Side-chain replacements in a nanobody designed against a DUF3284 protein

The target is a DUF3284 domain-containing protein from Atopostipes.

Target sequence: MEVVKKLNVPINYLFDVFEQSIQSDILAQTGKKLTEDEFTNFEYVKEFSKNNKATIHIEKYVRGQVYAYSTHTDKNTISVKYEVRSVDEQTSELRYSENIVSNGYLQKINDAFVGFIWGLLKKKRFKEMLNQIEQEYTG

Starting nanobody (VHH) binder, numbered sequentially along the chain: DVQLQASGGGSVQAGGSLRLSCVASQNILMFLSVGWYRQVPGSQRERVALIHREKIKYAGSVEGRFTISRDNAKNSIYLQMNNLKPEDSAVYYCRAYLLQPYWGQGTQVTVSS

A model of the two together, with the target as the first chain:
């Protein structure tokens, strides 16, 4: 899945959102308070729901440029990348990309169709989250 | 799931003071911003005070009279309201934000002349 969107917010605001989200998640899952300089290569276990845990590895975090991480389960590896650039002082462009590698299970046509439908629903929810991030910006 | 519980509303005469409290079910350090909003019937909710990371902002109509604060150990956000005016009468809501908003239930503030 890939989403490219312009947001009427400065690039540092987007990275304030990323930083807070990462810090909050790590604090909730591990009890540790990290600074941005400690994010790259940090690894932790995240519980998404009861009985649904994954290992999160932060692949790269560079304020003003990129935030990339991978999620590892027994069944899947999901790689996520946010690439951001400043369009001007008040406008940013965000590129979200996601790659899912399954552990070689169901490769049938039905799985491709289901993945397409879930991709459309996930993309809508992701765009709604981006709109909320934009609306929250107050200058 | 994040839950916010607001309290401390009531009736006071003009010139009086009230302190609103909001207790979060989770660590308030997880939020990008926390704040207080108010709503008069027939109007949209308006922001009264905000803590965004370490920056504090107030609505112009309350600046100098209201003070927002937080106590991280108690997972609580406060609004100290001084020199209250009849136009401050509203339902007050606490709000927290991380990627999506979370709202408390309202607490009524009534200021009589």
């Amino acid at each position: 899945m890939e989403v490219v969107k312009k947001l009427n917010v400065p690039i540092n605001y987007l990275f304030d959102v990323f930083e807070q989200s990462i810090q909050s998640d790590i604090l909730a899952q591990t009890g540790k308070k990290l600074t941005e300089d400690e994010f790259t290569n940090f690894e932790y276990v995240k519980e998404f729901s009861k009985n649904n845990k994954a290992t999160i590895h932060i692949e790269k975090y560079v304020r003003g440029q990129v935030y990339a991480y991978s999620t590892h389960t027994d069944k899947n590896t999901i790689s996520v990348k946010y690439e951001v650039r400043s369009v001007d002082e008040q406008t940013s462009e965000l590129r979200y990309s996601e790659n899912i590698v399954s552990n070689g299970y169901l490769q049938k046509i039905n799985d491709a169709f289901v993945g397409f439908i879930w991709g459309l629903l996930k993309k809508k929810r992701f765009k709604e989250m981006l709109n909320q991030i934009e609306q929250e910006y107050t200058g | 799931d994040v839950q916010l519980q607001a309290s401390g509303g009531g009736s006071v005469q003009a010139g009086g003071s009230l302190r609103l409290s909001c207790v979060a079910s989770q660590n308030i350090l997880m939020f990008l911003s926390v704040g207080w909003y108010r709503q008069v019937p027939g109007s949209q909710r308006e922001r009264v005070a905000l803590i965004h990371r370490e920056k504090i902002k107030y609505a112009g109509s309350v600046e100098g009279r209201f003070t927002i604060s937080r106590d991280n150990a108690k997972n609580s956000i406060y609004l100290q309201m001084n020199n209250l005016k009849p136009e401050d009468s509203a339902v007050y809501y606490c709000r927290a934000y991380l990627l999506q908003p979370y709202w408390g239930q309202g607490t009524q503030v009534t200021v009589s002349s």

All structures and changes in binding described here are computational predictions, not measurements.

Design 1 changes the binder's Leu98 to Phe and Pro101 to Leu, both in CDR3, and the modelled interface deteriorates sharply. In the starting design, Leu98 rests against target Gln20 and Ser21, while Pro101 only grazes target Gln132. The variant has no reliable placement on the target. A bulkier ring at 98 or the loss of proline's backbone constraint could be responsible, but the effects cannot be separated.

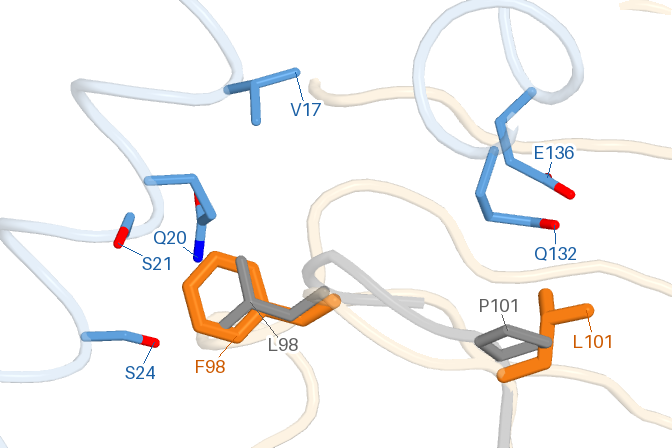
Leu98 to Phe and Pro101 to Leu near target Gln20, Ser21 and Gln132, with old side chains in gray, new ones in orange and target residues in blue. Throughout, dashed lines are the polar contacts of just the one model drawn; the description keeps to bonds found in a majority of the models.

Design 2 combines Phe31 to Arg in CDR1 with Pro101 to Phe. Predicted binding is greatly reduced. Both original residues lie at the margin of the interface, Phe31 brushing target Gln20 and Ser24, yet no dependable binding arrangement emerges without them. Such light contacts do not explain the loss, which may instead involve loop shape.

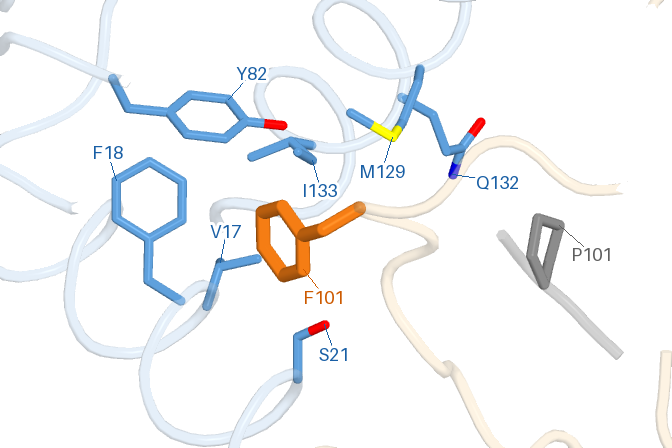
Pro101 to Phe, superimposed on the earlier pose, with target Met129, Gln132 and Ile133.

With Leu29 to Pro in CDR1 and Arg53 to Asp in CDR2, design 3 has a much poorer modelled interface. The backbone of Leu29 originally hydrogen-bonds to target Gln20. Arg53 lies against target Asp16, hydrogen-bonds to its backbone and forms a salt bridge with target Glu19. The variant's position is uncertain. Aspartate would bring a negative charge to an acidic patch, a plausible penalty, although the proline may also contribute.

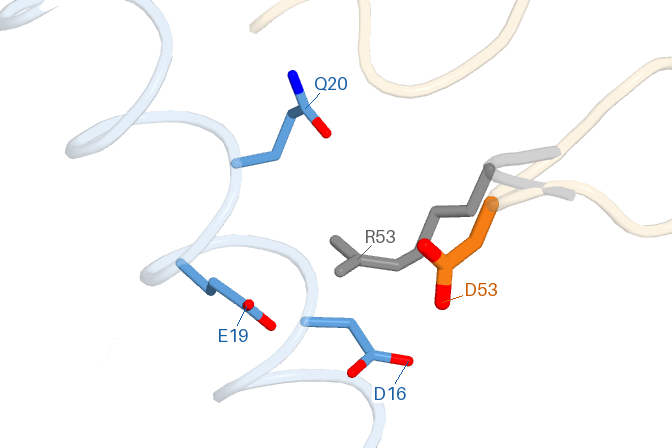
Arg53 to Asp, overlaid on the earlier pose, beside target Asp16, Glu19 and Gln20.

Design 4 replaces Asn27 with Ile in CDR1, and predicted binding is essentially unchanged. Asn27 just reaches target Leu27, whereas isoleucine makes no lasting contact. A hydrogen bond from binder Lys57 to the backbone of target Gly139 also disappears. Neither interaction seems important, and the starting sequence remains the working design.

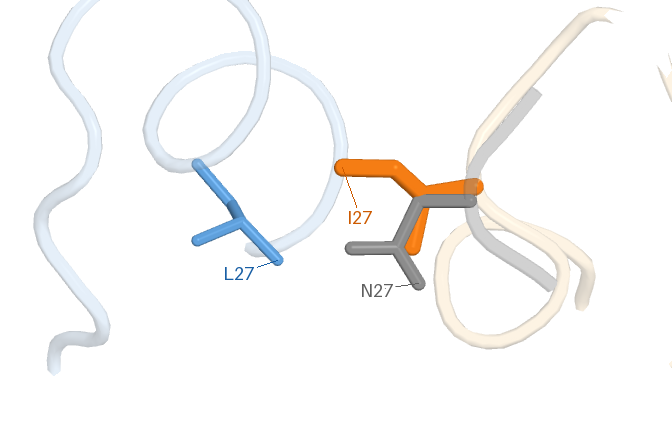
Asn27 to Ile beside target Leu27.

In design 5, Arg53 to Ile alone reduces predicted binding. Isoleucine can reproduce neither the salt bridge to target Glu19 nor the side-chain hydrogen bonding of arginine, and the binder cannot be placed with confidence. This suggests that a hydrophobic side chain is an inadequate partner for the acidic patch.

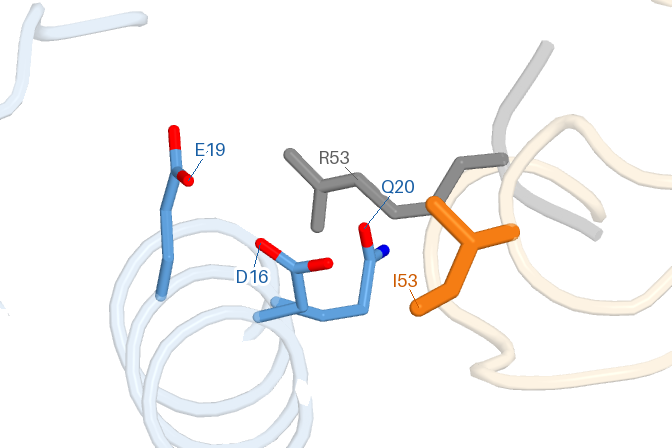
Arg53 to Ile with target Asp16, Glu19 and Gln20.

Design 6 shortens Leu32 to Val in CDR1, and the modelled interface deteriorates markedly. Leu32 fits against Val17 and Gln20 on a target helix, while the valine variant finds no well-defined position. Valine is also hydrophobic but branches closer to the backbone, so this site probably depends on leucine's reach and shape.

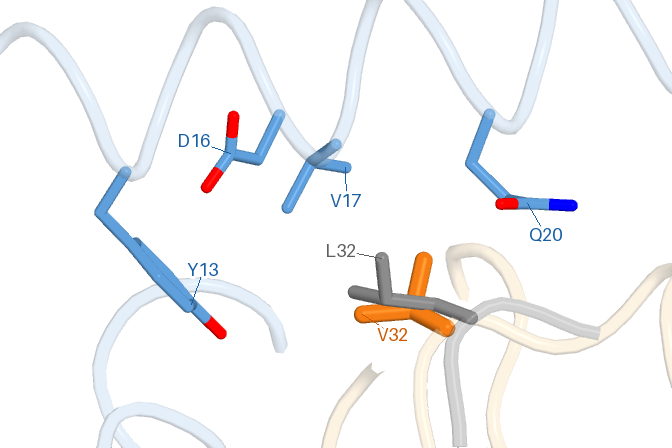
Leu32 to Val among target Tyr13, Asp16, Val17 and Gln20.

Design 7 carries Tyr97 to His in CDR3. Predicted binding is reduced. Tyrosine lies across Gln132 and Glu136 on the helix near the target's C terminus, and with histidine the complex is poorly defined. The smaller, more polar ring may cover this surface less effectively.

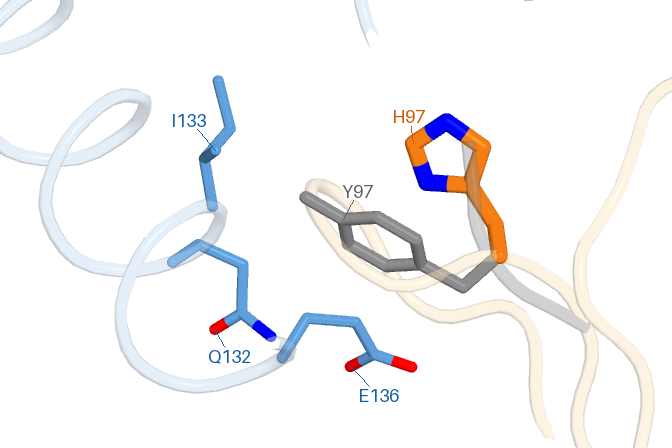
Tyr97 to His, placed on the earlier pose, with target Gln132, Ile133 and Glu136.

Design 8 pairs Met30 to Arg in CDR1 with Tyr97 to Phe, and the modelled interface improves. Met30 touches target Ser24 and hydrogen-bonds to it through the binder backbone. Arg30 stays against that serine, bonds to both its side chain and its backbone, and uses its own backbone to bond to target Gln20. Phe97 keeps the contacts with target Gln132 and Glu136 and adds Ile133, a suitable neighbour for a nonpolar ring. The bond from binder Lys57 to target Gly139 is lost. Either replacement could account for the gain, and both enter the working design.

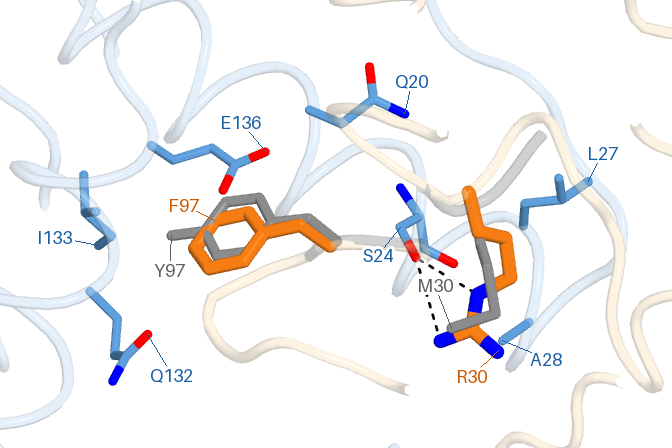
Met30 to Arg near target Gln20 and Ser24, and Tyr97 to Phe near target Gln132, Ile133 and Glu136.

Design 9 introduces His52 to Met in CDR2. Predicted binding is improved. Histidine contacts target Tyr13, whereas methionine touches both Tyr13 and Glu136. Its flexible, nonpolar side chain may better fill the space between these helical segments. The gain comes despite the loss of a hydrogen bond from binder Lys57 to target Thr138, and Met52 joins Arg30 and Phe97 in the working design.

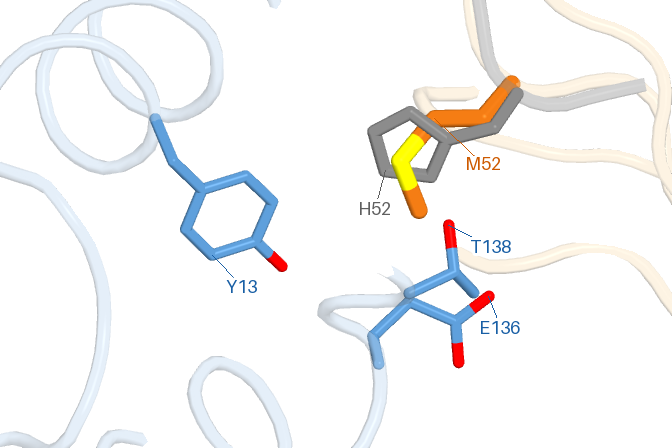
His52 to Met with target Tyr13, Glu136 and Thr138.

Design 10 makes the CDR3 replacements Arg95 to Lys and Phe97 to Tyr, and the modelled interface deteriorates. Lysine preserves the salt bridge to target Glu136. Tyrosine still lies on target Gln132 and Glu136 but trades packing against Ile133 for a hydrogen bond to its backbone. Binder Arg30 also loses the contact it has with target Ala28 in the working design. Poorer nonpolar packing is a possible cause, though lysine may also be an imperfect substitute for arginine.

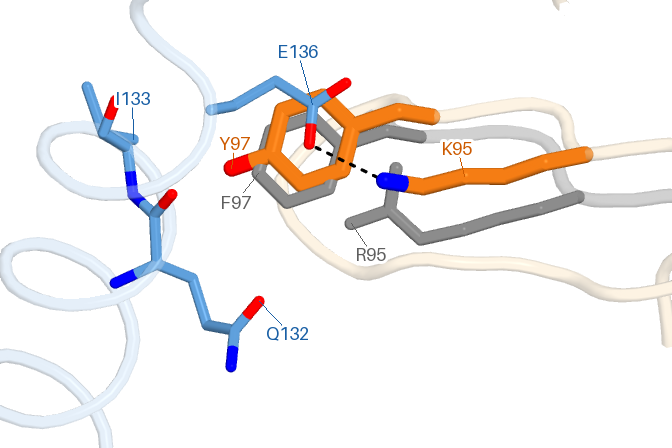
Phe97 to Tyr and Arg95 to Lys facing target Gln132, Ile133 and Glu136.

For design 11, Arg30 to Met together with Pro101 to Gly, predicted binding is strongly reduced. No convincing placement remains. Methionine cannot make arginine's side-chain hydrogen bonds around target Ser24, and glycine may loosen CDR3. Since the starting design adopts a defined position with Met30, a contribution from losing the proline is plausible but unproven.

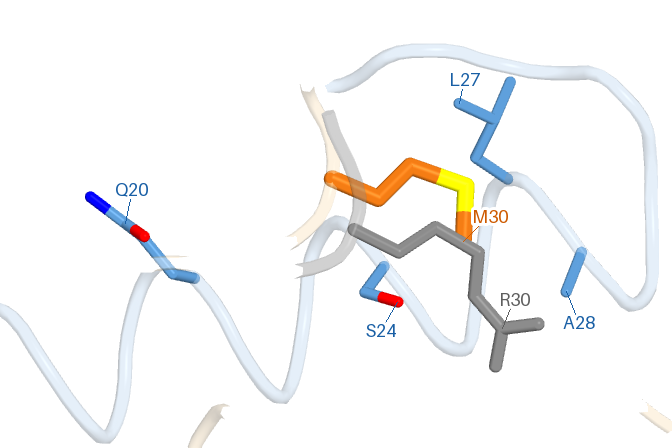
Arg30 to Met near target Gln20, Ser24, Leu27 and Ala28.

Design 12 combines Ser33 to Thr in CDR1 with Phe97 to Tyr. The modelled interface deteriorates. Threonine retains serine's hydrogen bond to target Glu136 and adds packing against it, but Tyr97 keeps only Glu136, giving up target Gln132 and Ile133. As in design 10, the decline accompanies lost packing on Ile133, which points toward phenylalanine at 97, although neither design isolates that replacement.

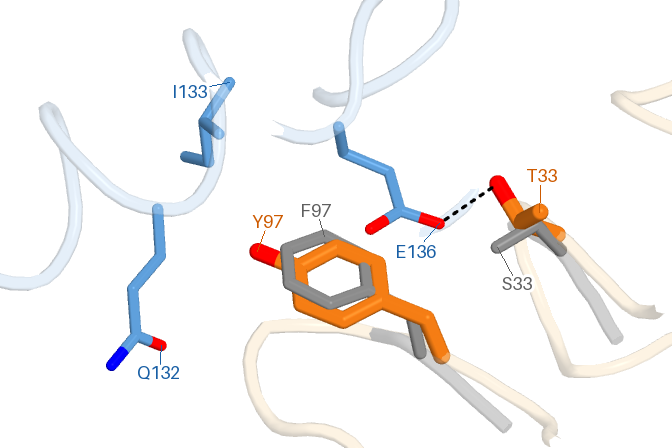
Phe97 to Tyr and Ser33 to Thr with target Gln132, Ile133 and Glu136.

Design 13 changes Phe31 to Pro, and predicted binding is reduced. Either residue only skims target Gln20, but the neighbouring contacts rearrange. Binder Leu29 switches its backbone hydrogen bond from target Gln20 to Ser24 and touches target Leu27, while binder Arg30 loses its hydrogen bonds to Ser24. A new salt bridge between binder Arg53 and target Asp16 does not compensate. Position 31 therefore appears to matter by positioning the rest of CDR1.

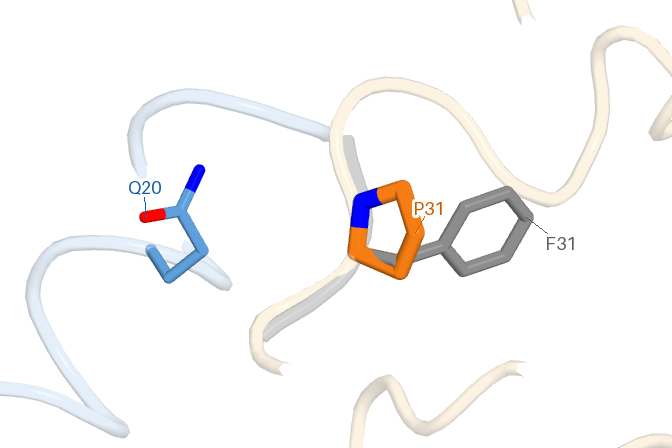
Phe31 to Pro beside target Gln20.

Design 14, Arg53 to Leu, greatly reduces predicted binding. In the working design, Arg53 pairs with target Glu19 and hydrogen-bonds to target Gln20 and the Asp16 backbone, though it also lies near the positive charge of target Arg63. Leucine keeps only the packing against Asp16. Binder Ser33 gains packing on target Glu136, but binder Arg30 and Leu32 both lose contacts. Arginine's polar interactions seem to outweigh any repulsion from Arg63, and may also steady CDR1.

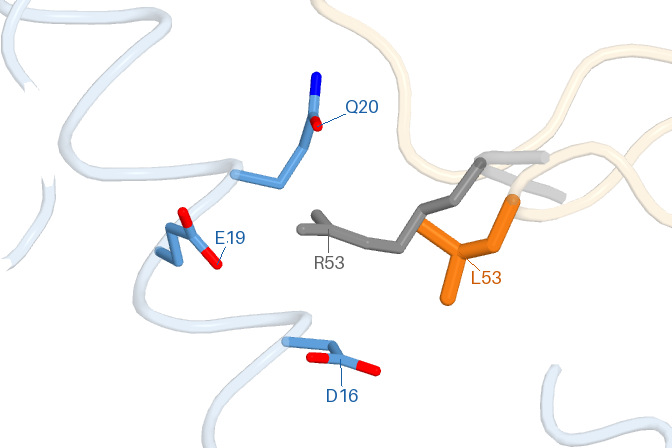
Arg53 to Leu with target Asp16, Glu19 and Gln20.

In design 15, Leu32 becomes Arg and Arg53 becomes Tyr. The modelled interface deteriorates severely, and the binder's position is unresolved. Leu32 in the working design nestles among target Tyr13, Val17 and Gln20, a partly nonpolar site likely to suit a charged side chain poorly. Tyrosine at 53 cannot form the salt bridge to target Glu19. Either replacement could explain the result.

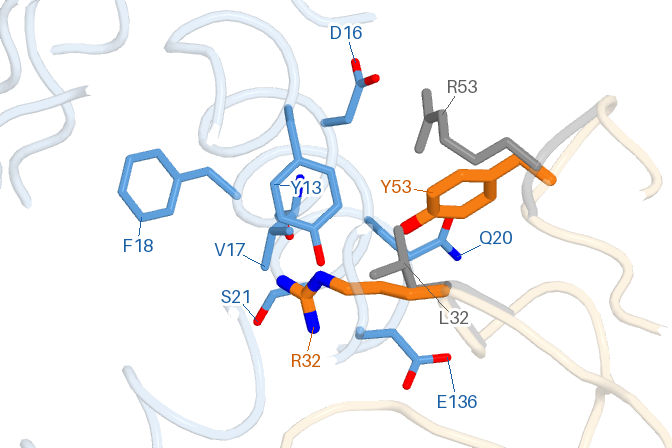
Arg53 to Tyr and Leu32 to Arg, superimposed on the earlier pose, with target Tyr13, Asp16, Val17 and Gln20.

Design 16 joins Arg53 to Phe with Pro101 to Tyr, and predicted binding is much reduced. Phe53 lies against target Tyr13 and Asp16, and Tyr101 makes fuller contact with target Gln132 than proline does. However, the polar interactions of Arg53 vanish, binder Leu32 leaves Tyr13, and binder Arg30 loses target Ala28 and its bond to the Ser24 backbone. The added aromatic packing apparently cannot offset these losses, though the cost of each replacement is unknown.

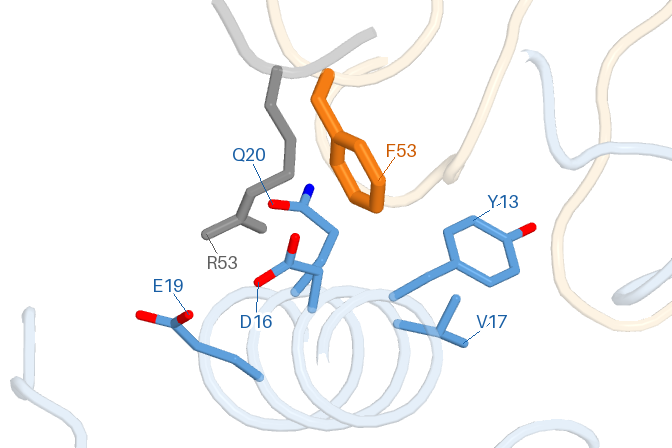
Arg53 to Phe near target Tyr13, Asp16, Glu19 and Gln20.

Design 17 contains Leu29 to Pro and Leu32 to Gly. Its modelled interface is far poorer. Pro29 preserves the backbone hydrogen bond to target Gln20, but Gly32 loses target Tyr13 and Val17 and scarcely reaches Gln20. Binder Arg53 moves away from target Arg63 and no longer bonds to Gln20, while binder Lys55 gains a bond to the target Gly139 backbone. The vacated space at 32 is the more evident defect, although proline may add to it.

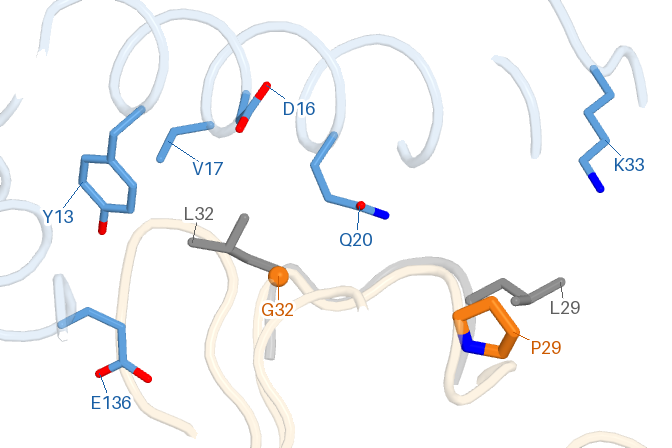
Leu32 to Gly and Leu29 to Pro with target Tyr13, Val17 and Gln20.

Design 18 makes the Leu32 to Gly replacement alone, and predicted binding is again greatly reduced. Glycine forms a backbone hydrogen bond to target Gln20 but supplies none of leucine's packing. Binder Leu29 and Arg30 lose their backbone bonds to Gln20, which binder Phe31 now leans on. Arg30 also loses its bond to the target Ser24 backbone and comes against the like-charged target Lys33. Removing this side chain is thus sufficient for a large loss, probably because it anchors CDR1.

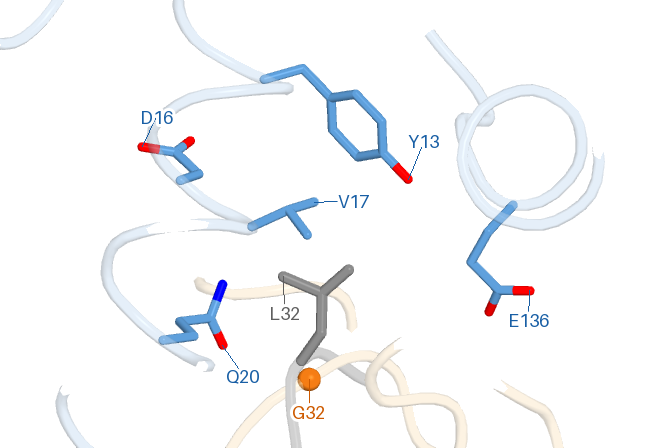
Leu32 to Gly among target Tyr13, Asp16, Val17 and Gln20.

The best overall is design 9, carrying Met30 to Arg, His52 to Met and Tyr97 to Phe. Its interface is modelled with confidence, and its predicted binding is greatly improved over the start.

Final binder sequence: DVQLQASGGGSVQAGGSLRLSCVASQNILRFLSVGWYRQVPGSQRERVALIMREKIKYAGSVEGRFTISRDNAKNSIYLQMNNLKPEDSAVYYCRAFLLQPYWGQGTQVTVSS

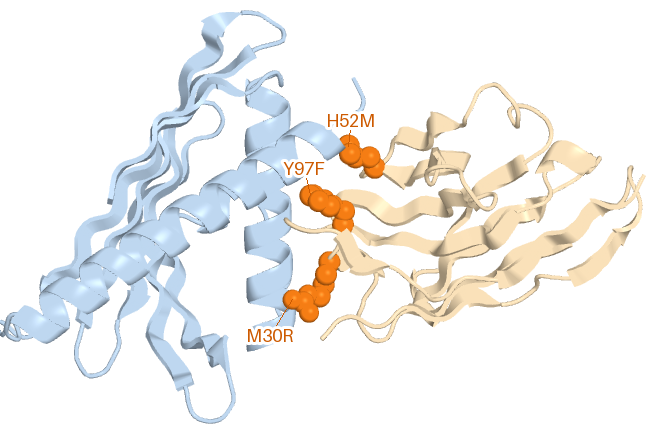
The final complex, with the target in pale blue, the binder in pale orange and the side chains that differ from the start as orange spheres.

The predictions favor a binder that spans two helical segments of this target, combining nonpolar packing with positive charges at the acidic sites. On the first segment, the clearest preferences are for leucine at binder position 32, fitted against target Tyr13, Val17 and Gln20, and arginine at 53, facing target Asp16 and Glu19. Binder Arg30 adds hydrogen bonds around target Ser24, and Met52 reaches from target Tyr13 across to Glu136. On the second segment, the favored design engages Glu136 with a hydroxyl at binder position 33 and arginine at 95, and covers target Ile133 with Phe97 and Leu99. The individual benefits of Arg30 and Phe97 remain unresolved, and Leu99 is never varied.

The predictions argue against shortening Leu32, giving up the positive charge at 53, or placing histidine at 97 or proline at 31. Keeping Pro101 also appears prudent, since every design lacking it is much poorer, although each carries another replacement. Binder Asn27 and the contacts from Lys57 to the target's C terminus appear dispensable.